# Nanobody edits at a strand and helix of Nitrospira TonB

This site on the energy transducer TonB from Nitrospira sp. posed a mixed chemical problem: a binder had to satisfy the backbone hydrogen bonds of a strand, cover hydrophobic groups beside a helix, and accommodate nearby lysines.

Target sequence: MSPSSTSPNTPVASSGSQQSANIDYRWLTTLMAKWIEGLDKRYPPALRAEGIEGKVTLIALLHEDGSLSNVRIAKGSGNATLDQVALEDVRNGPPVKLDHPLERPQISVKLSISYDLRAAR

Starting nanobody: QVQLQQSGGGLVQAGGSLRLSCAASGRTSSLYYTGWFRQAPGKEREFVGGIDLDSGSTTYADSVRGRFTISRDDAKATVYLQMNSLKPEDTAVYYCATTNFIFDPRNPSGYSIWGQGTQVTVSS

This is the structural model for those sequences.
Amino acid sequence: MSPSSTSPNTPVASSGSQQSANIDYRWLTTLMAKWIEGLDKRYPPALRAEGIEGKVTLIALLHEDGSLSNVRIAKGSGNATLDQVALEDVRNGPPVKLDHPLERPQISVKLSISYDLRAAR
Amino acid sequence: QVQLQQSGGGLVQAGGSLRLSCAASGRTSSLYYTGWFRQAPGKEREFVGGIDLDSGSTTYADSVRGRFTISRDDAKATVYLQMNSLKPEDTAVYYCATTNFIFDPRNPSGYSIWGQGTQVTVSS
């Protein structure tokens, strides 16, 4: 009985994004889209009353336990209050309930949080 | 929810041009990236190009760079793929896809919402 070969000395300097192109993450894409859609986005009432809308693009690390860490703004909305609310909404969101292993300890993600009057209910 | 409606496409002679449209409806304000993909019969879906909806920055596959151009009309929530100098090997079903989440814009599994597909046929 031959043991399975492993390559622990594979150079880690190679781009991990190219290896992720070979793994089907369609399940995660669907799950994250639902997670973002279901996130409790707390649109500040004062900003809503002033008609101030915004879109905040964030970068975070998704871990295999479903937590998000190192959440930071990649592109702000133009309004510092909306930017801070977006950070808090993502940081305070529930862990992502992963259906499958990530196949890596963490994955860098970009996500968009929008505050607009049409969607505010 | 967001829906994508594709239009354009059809039959064109080699060297010709087509413009594909990808119109988003619904809660489009949260979208941050749109990609174009194509799939020829018996082949895997491949990346054609994409646009970052925040910055306007575009990226193209090597096989189409210099021939294809992605643009957008934010008022109409529509992304366009202008295809010039078409070749028979460009024949495929073209798909647009969009997302409010992504880690690898060249990977089709990074997109949550897909258009219905548009056939492009380039005759020699």
């Amino acid at each position: 009985m031959s043991p399975s070969s492993t390559s622990p000395n594979t150079p880690v300097a190679s781009s991990g994004s190219q290896q992720s192109a070979n793994i089907d993450y369609r399940w995660l894409t669907t799950l994250m889209a639902k997670w973002i859609e279901g996130l409790d986005k707390r649109y500040p009432p004062a900003l809503r009353a002033e008609g101030i809308e915004g879109k905040v693009t964030l970068i975070a690390l998704l871990h295999e336990d479903g937590s998000l860490s190192n959440v930071r703004i990649a592109k702000g909305s133009g309004n510092a209050t909306l930017d801070q609310v977006a950070l808090e909404d993502v940081r305070n969101g529930p862990p992502v309930k992963l259906d499958h292993p990530l196949e890596r300890p963490q994955i860098s993600v970009k996500l968009s949080i929008s505050y607009d009057l049409r969607a505010a209910r | 929810q967001v829906q994508l409606q594709q239009s354009g496409g059809g039959l064109v002679q080699a060297g010709g041009s087509l413009r594909l449209s990808c119109a988003a409806s619904g809660r489009t304000s949260s979208l941050y990236y749109t990609g174009w993909f194509r799939q020829a019969p018996g082949k895997e879906r491949e990346f054609v190009g994409g646009i970052d909806l925040d910055s306007g920055s575009t990226t193209y596959a090597d096989s189409v760079r210099g021939r294809f151009t992605i643009s957008r009309d934010d008022a109409k929530a529509t992304v366009y793929l202008q295809m010039n100098s078409l070749k028979p090997e460009d024949t495929a079903v073209y798909y647009c896809a969009t997302t409010n989440f992504i880690f690898d814009p060249r990977n089709p599994s990074g997109y949550s919402i897909w258009g219905q597909g548009t056939q492009v046929t380039v005759s020699s």

All structures were computed, and the effect of each edit was inferred from the predicted interface rather than measured. Numbering is sequential along each chain, not an antibody scheme. Each candidate was compared with the parent sequence, meaning the best design up to that point.

## CDR3 between strand and helix

The first candidate combined Y32F in CDR1 with N100F and I102E in CDR3. Binder Y32 had rested on target K110 and S112, N100 had touched target I36, and the backbones of N100 and I102 had paired with target S112 and K110. Carrying these edits, the binder formed a weaker predicted interaction than the parent sequence. No reliable pose emerged, and the loss could not be assigned to one edit.

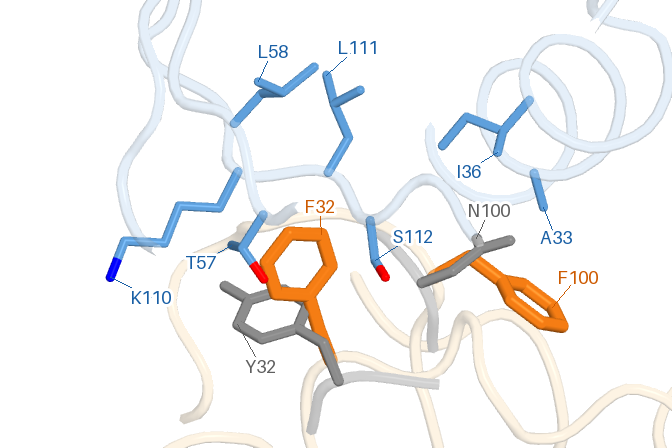
N100F and Y32F near target I36, K110 and S112, overlaid on the parent's pose, with old side chains gray, new ones orange and target residues blue. Dashes in these pictures mark polar contacts in a single prediction; some don't hold up in repeat predictions, and the text doesn't count them.

Next came F103N, S109R and S112D. Binder F103 had packed against target Y25, I107 and V109; S109 had hydrogen-bonded to target Y25 and T29; and S112 had grazed target T29 and A33. The predicted consequence was greatly weakened binding. Placement was uncertain, but losing an aromatic ring from a hydrophobic patch was one plausible cost.

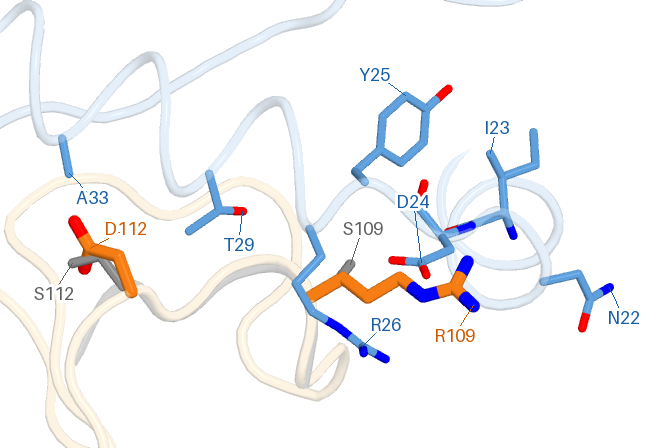
S109R and S112D near target Y25, R26, T29 and A33, overlaid on the parent's pose.

Y111H replaced a binder tyrosine that only brushed target T29. When it was introduced into the parent sequence, modelled binding weakened sharply. The complex was poorly defined, and so light a contact did not explain the result.

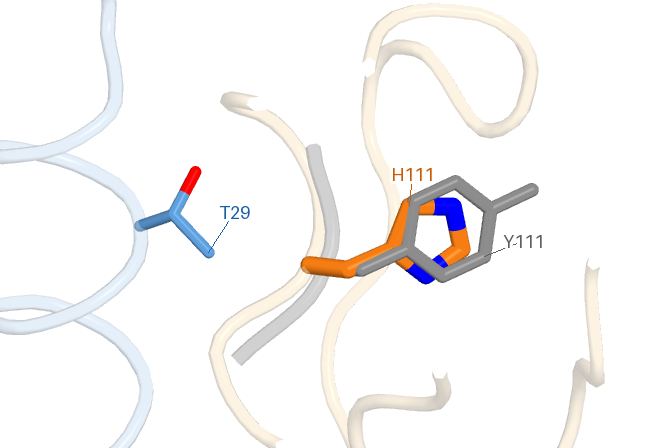
Y111H beside target T29, overlaid on the parent's pose.

N100D put a charge on the binder residue that touched target I36 and paired with the target S112 backbone. Binding was expected to be far weaker than the parent's. No dependable geometry resulted, though a carboxylate would probably be costly to shield from water beside isoleucine.

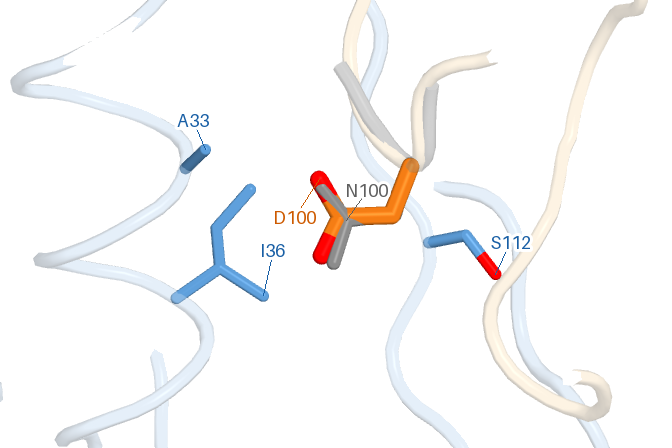
N100D near target A33, I36 and S112, overlaid on the parent's pose.

Another candidate joined L31D, F103N and S109T. Binder L31 had made a backbone hydrogen bond to target K55, F103 had covered target Y25, I107 and V109, and S109 had lain against target Y25 and R26. The target was predicted to find it a much looser partner. Its pose was unresolved. Both candidates containing F103N had lost heavily, which suggested a role for the ring without isolating it.

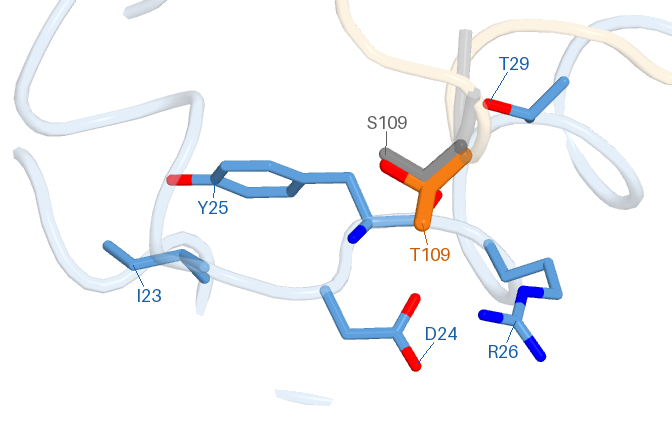
S109T near target Y25, R26 and T29, overlaid on the parent's pose.

N100F was then tried alone, at the binder position between target I36 and S112. Its computed interaction was weaker than that of the parent sequence, with no trustworthy pose. Phenylalanine cost less than aspartate, yet both lost, suggesting that this position suited a compact, neutral side chain.

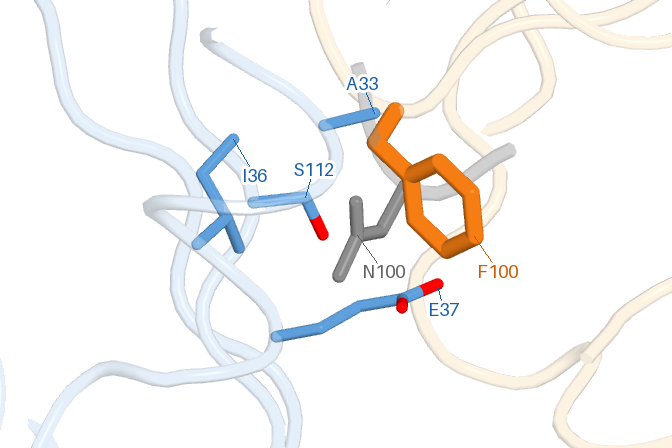
N100F near target A33, I36, E37 and S112.

## CDR1 and the strand edge

G26A, S29P and S30L were made together in CDR1. Binder G26 had no steady contact, whereas S29 had hydrogen-bonded to target S114 and D116, and S30 to target S112 and S114. The modelled consequence was a large loss of binding. The nanobody could not be placed reliably. Proline lacks both a backbone NH and serine's hydroxyl, so it may have disrupted this network, although either companion could have contributed.

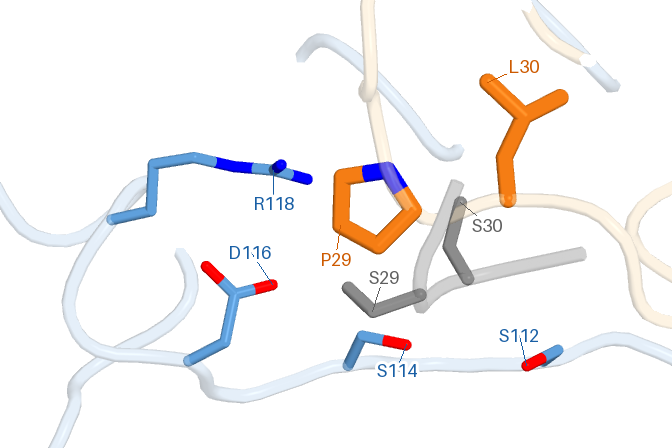
S29P and S30L near target S112, S114 and D116, overlaid on the parent's pose.

R27W exchanged a binder arginine lying against target A119 for a broad aromatic ring. With it in the parent sequence, predicted binding weakened. No clear pose showed why, but a flexible, charged side chain may have suited this peripheral spot better.

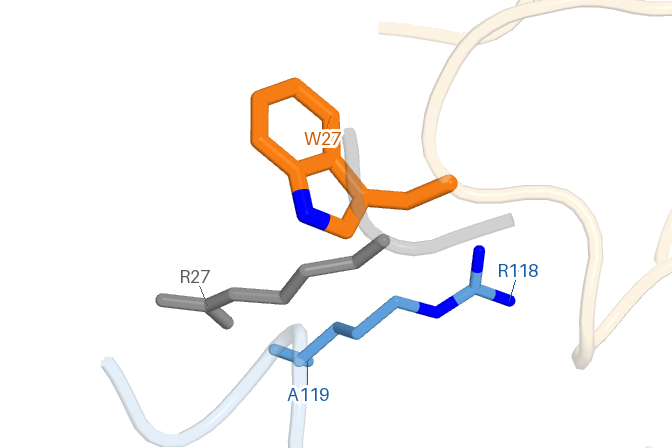
R27W near target R118 and A119.

The next candidate carried S30W, N100V and S109W. Binder S30 and N100 had both hydrogen-bonded to target S112, while S109 had nestled against target Y25 and R26. Expected binding was weaker than the parent's. The arrangement was uncertain, though two tryptophans could have crowded places previously filled by serines.

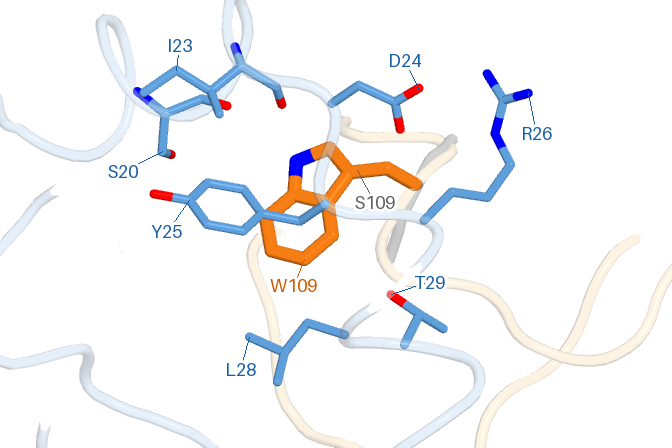
S109W near target Y25, R26 and T29, overlaid on the parent's pose.

I102V removed one carbon from the binder residue whose backbone paired with target K110. The prediction made it a far looser partner for the target, without a settled pose. Valine can form the same backbone bond, so the contacts left this loss unexplained.

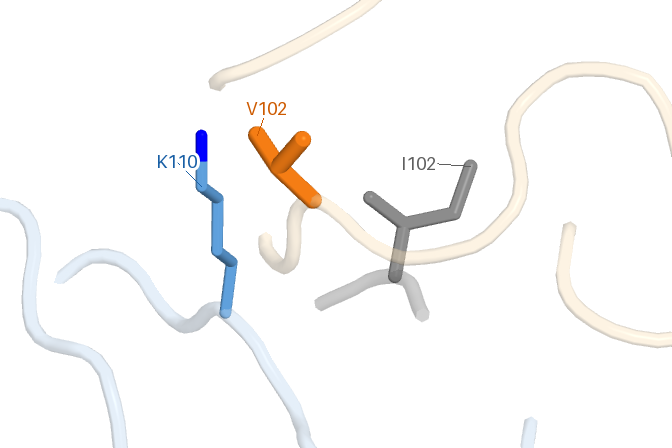
I102V beside target K110, overlaid on the parent's pose.

## The lysine patch and the helix face

D54V altered CDR2, where binder D54 had formed a salt bridge with target K55, hydrogen-bonded to target T57 and contacted target K75. Carrying it, the binder formed a much weaker predicted interaction. Although no firm pose was found, the likely reason was simple: valine could supply neither the salt bridge nor a side-chain hydrogen bond.

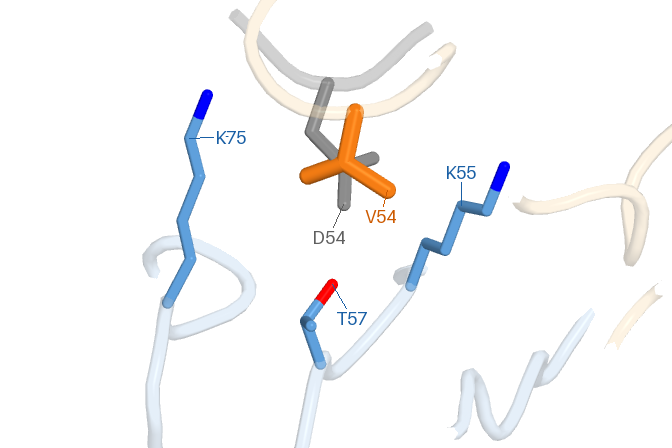
D54V near target K55, T57 and K75.

Y111W enlarged the binder ring that skimmed target T29. The computed consequence was severely weakened binding, with placement again in doubt. Since smaller and larger rings had both lost, tyrosine may have supported the shape of CDR3 itself.

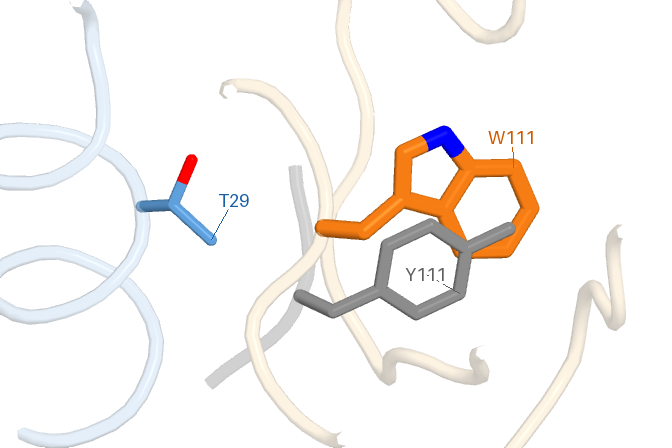
Y111W beside target T29.

N107L replaced a binder asparagine that hydrogen-bonded to the backbone of target S20. When it entered the parent sequence, predicted binding fell steeply and the pose became unreliable. Leucine's side chain could not make that bond, though a change in loop shape was also possible.

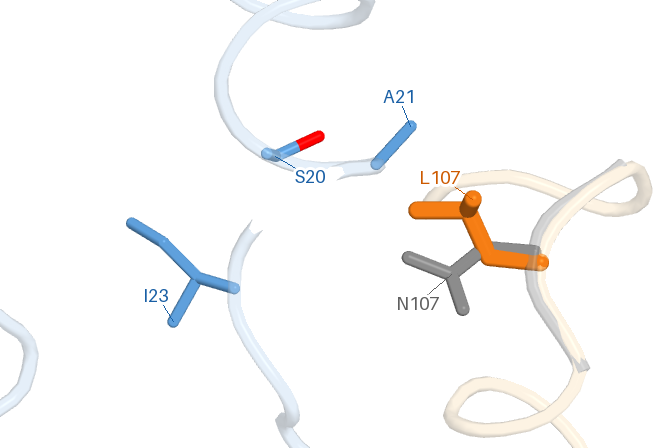
N107L near target S20, A21 and I23, overlaid on the parent's pose.

F101I, S109G and S112N followed. Binder F101 had sat against target T29, M32 and V109, S109 had bonded to target Y25 and T29, and S112 had lightly met target T29 and A33. This candidate was expected to bind more weakly than the parent. No convincing pose emerged. Isoleucine might have filled the space between helix and strand less well, but its effect was not isolated.

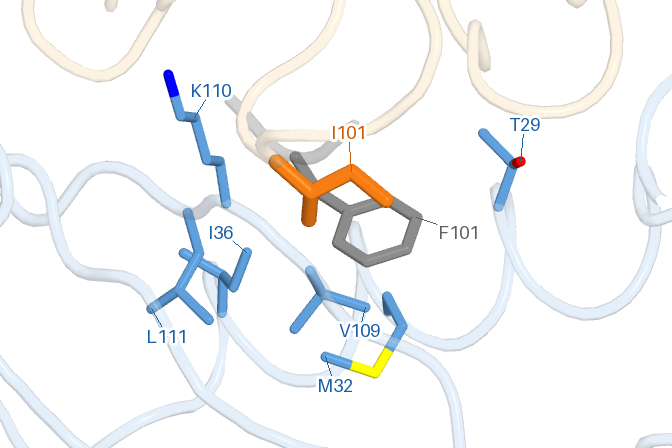
F101I near target T29, M32 and V109, overlaid on the parent's pose.

S55D changed a CDR2 serine that just reached target K75. The target was predicted to find this a much tighter partner, and it became the parent sequence. Binder D55 still only grazed target K75, while binder Y32 gained packing against target L111. With no new salt bridge, the benefit plausibly came from longer-range attraction between the added negative charge and the target's lysines.

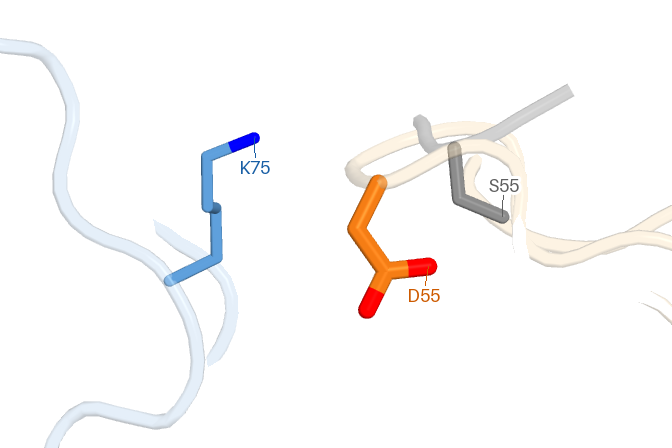
S55D beside target K75.

## CDR3 along the helix

S112Y, made on the parent containing D55, enlarged a binder serine in faint contact with target T29 and A33. The modelled interaction was far weaker than the parent's. The tyrosine did pack against both residues, but binder F101 lost target L28 and binder F103 lost target V109. In this sequence, fitting the ring apparently disturbed the existing hydrophobic contacts.

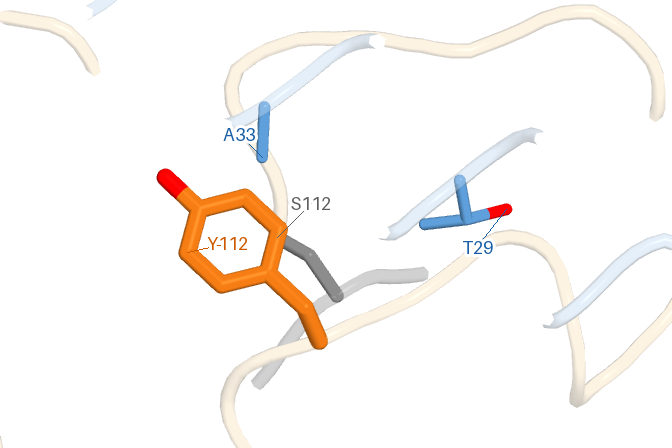
S112Y near target T29 and A33.

R106D, N107D and S109D placed three aspartates in CDR3. In this parent, binder R106 and N107 had no persistent contacts, while S109 bonded to target Y25 and T29. The predicted consequence was drastically weakened binding, without a well-defined complex. The clustered acids may have repelled one another or target D24.

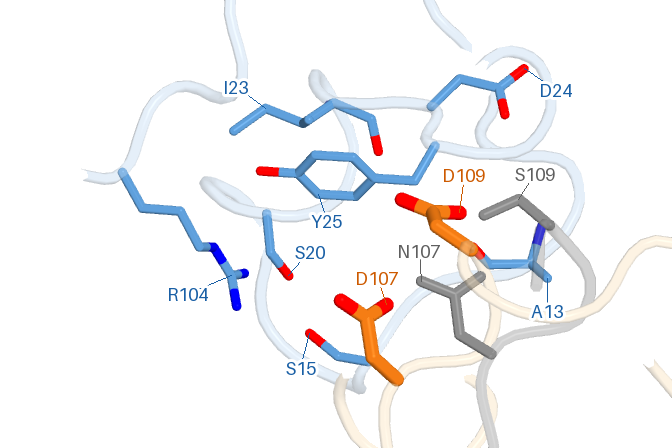
S109D and N107D near target S20, I23, D24 and Y25.

A further candidate combined I102L, G110S and S112Y. Binder I102 had paired with the target K110 backbone, G110 had brushed target T29, and S112 had grazed target T29 and A33. When these edits were introduced into the parent sequence, predicted binding improved, and all three were kept.

Binder L102 retained the backbone pairing, S110 still scarcely touched target T29, and Y112 now packed against target T30 and A33. Binder Y32 traded a hydrogen bond to the target K110 backbone for another to the same lysine, while binder S29 and S30 lost their backbone bonds to target S114. Because S112Y alone had lost heavily, one or both companions probably changed how the loop accommodated the ring. Their separate contributions remained unknown.

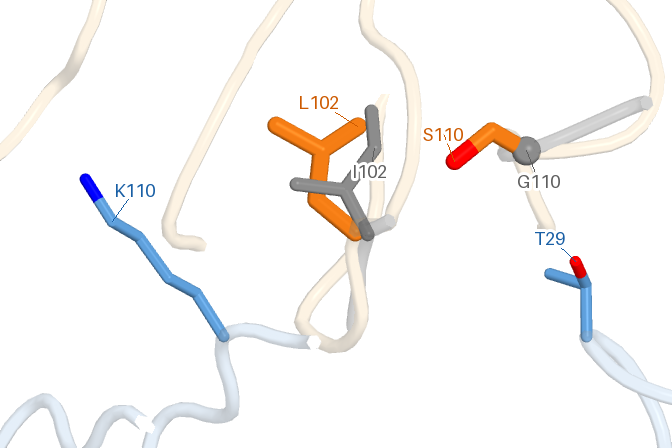
I102L and G110S near target K110 and T29.

## What the site asked of a binder

The best design carried S55D, I102L, G110S and S112Y. Its predicted binding was far better than the start's, although its interface was modelled with only moderate confidence.

Final nanobody: QVQLQQSGGGLVQAGGSLRLSCAASGRTSSLYYTGWFRQAPGKEREFVGGIDLDDGSTTYADSVRGRFTISRDDAKATVYLQMNSLKPEDTAVYYCATTNFLFDPRNPSSYYIWGQGTQVTVSS

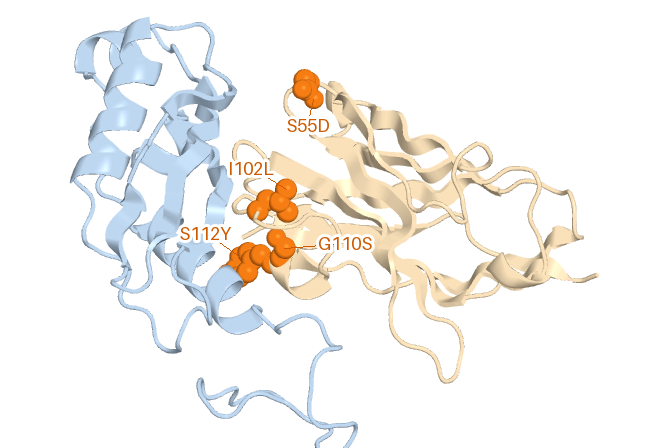
The whole final complex, with the target pale blue, the binder pale orange and side chains that differ from the start as orange spheres.

The predictions favored keeping the backbones of binder positions 100 and 102 paired with target S112 and K110. Asparagine suited position 100 better than aspartate or phenylalanine. Position 102 accepted isoleucine, or leucine in combination, but not valine.

In the final model, binder F101 covered target L28, T29, M32 and V109, and F103 covered target Y25 and I107. Binder Y32 met target T57 and K110, R27 formed a salt bridge with target E37, and serines 29, 30 and 109 supplied hydrogen bonds. These aromatic and small polar residues appeared worth retaining, though only R27 among them had been edited alone.

The clearest predicted preference was for acidic CDR2 side chains, D54 and D55, facing target K55 and K75. That preference did not extend to the acids tried in CDR3. The predictions also argued against replacing binder Y111, making position 107 hydrophobic, or adding Y112 without its companion edits.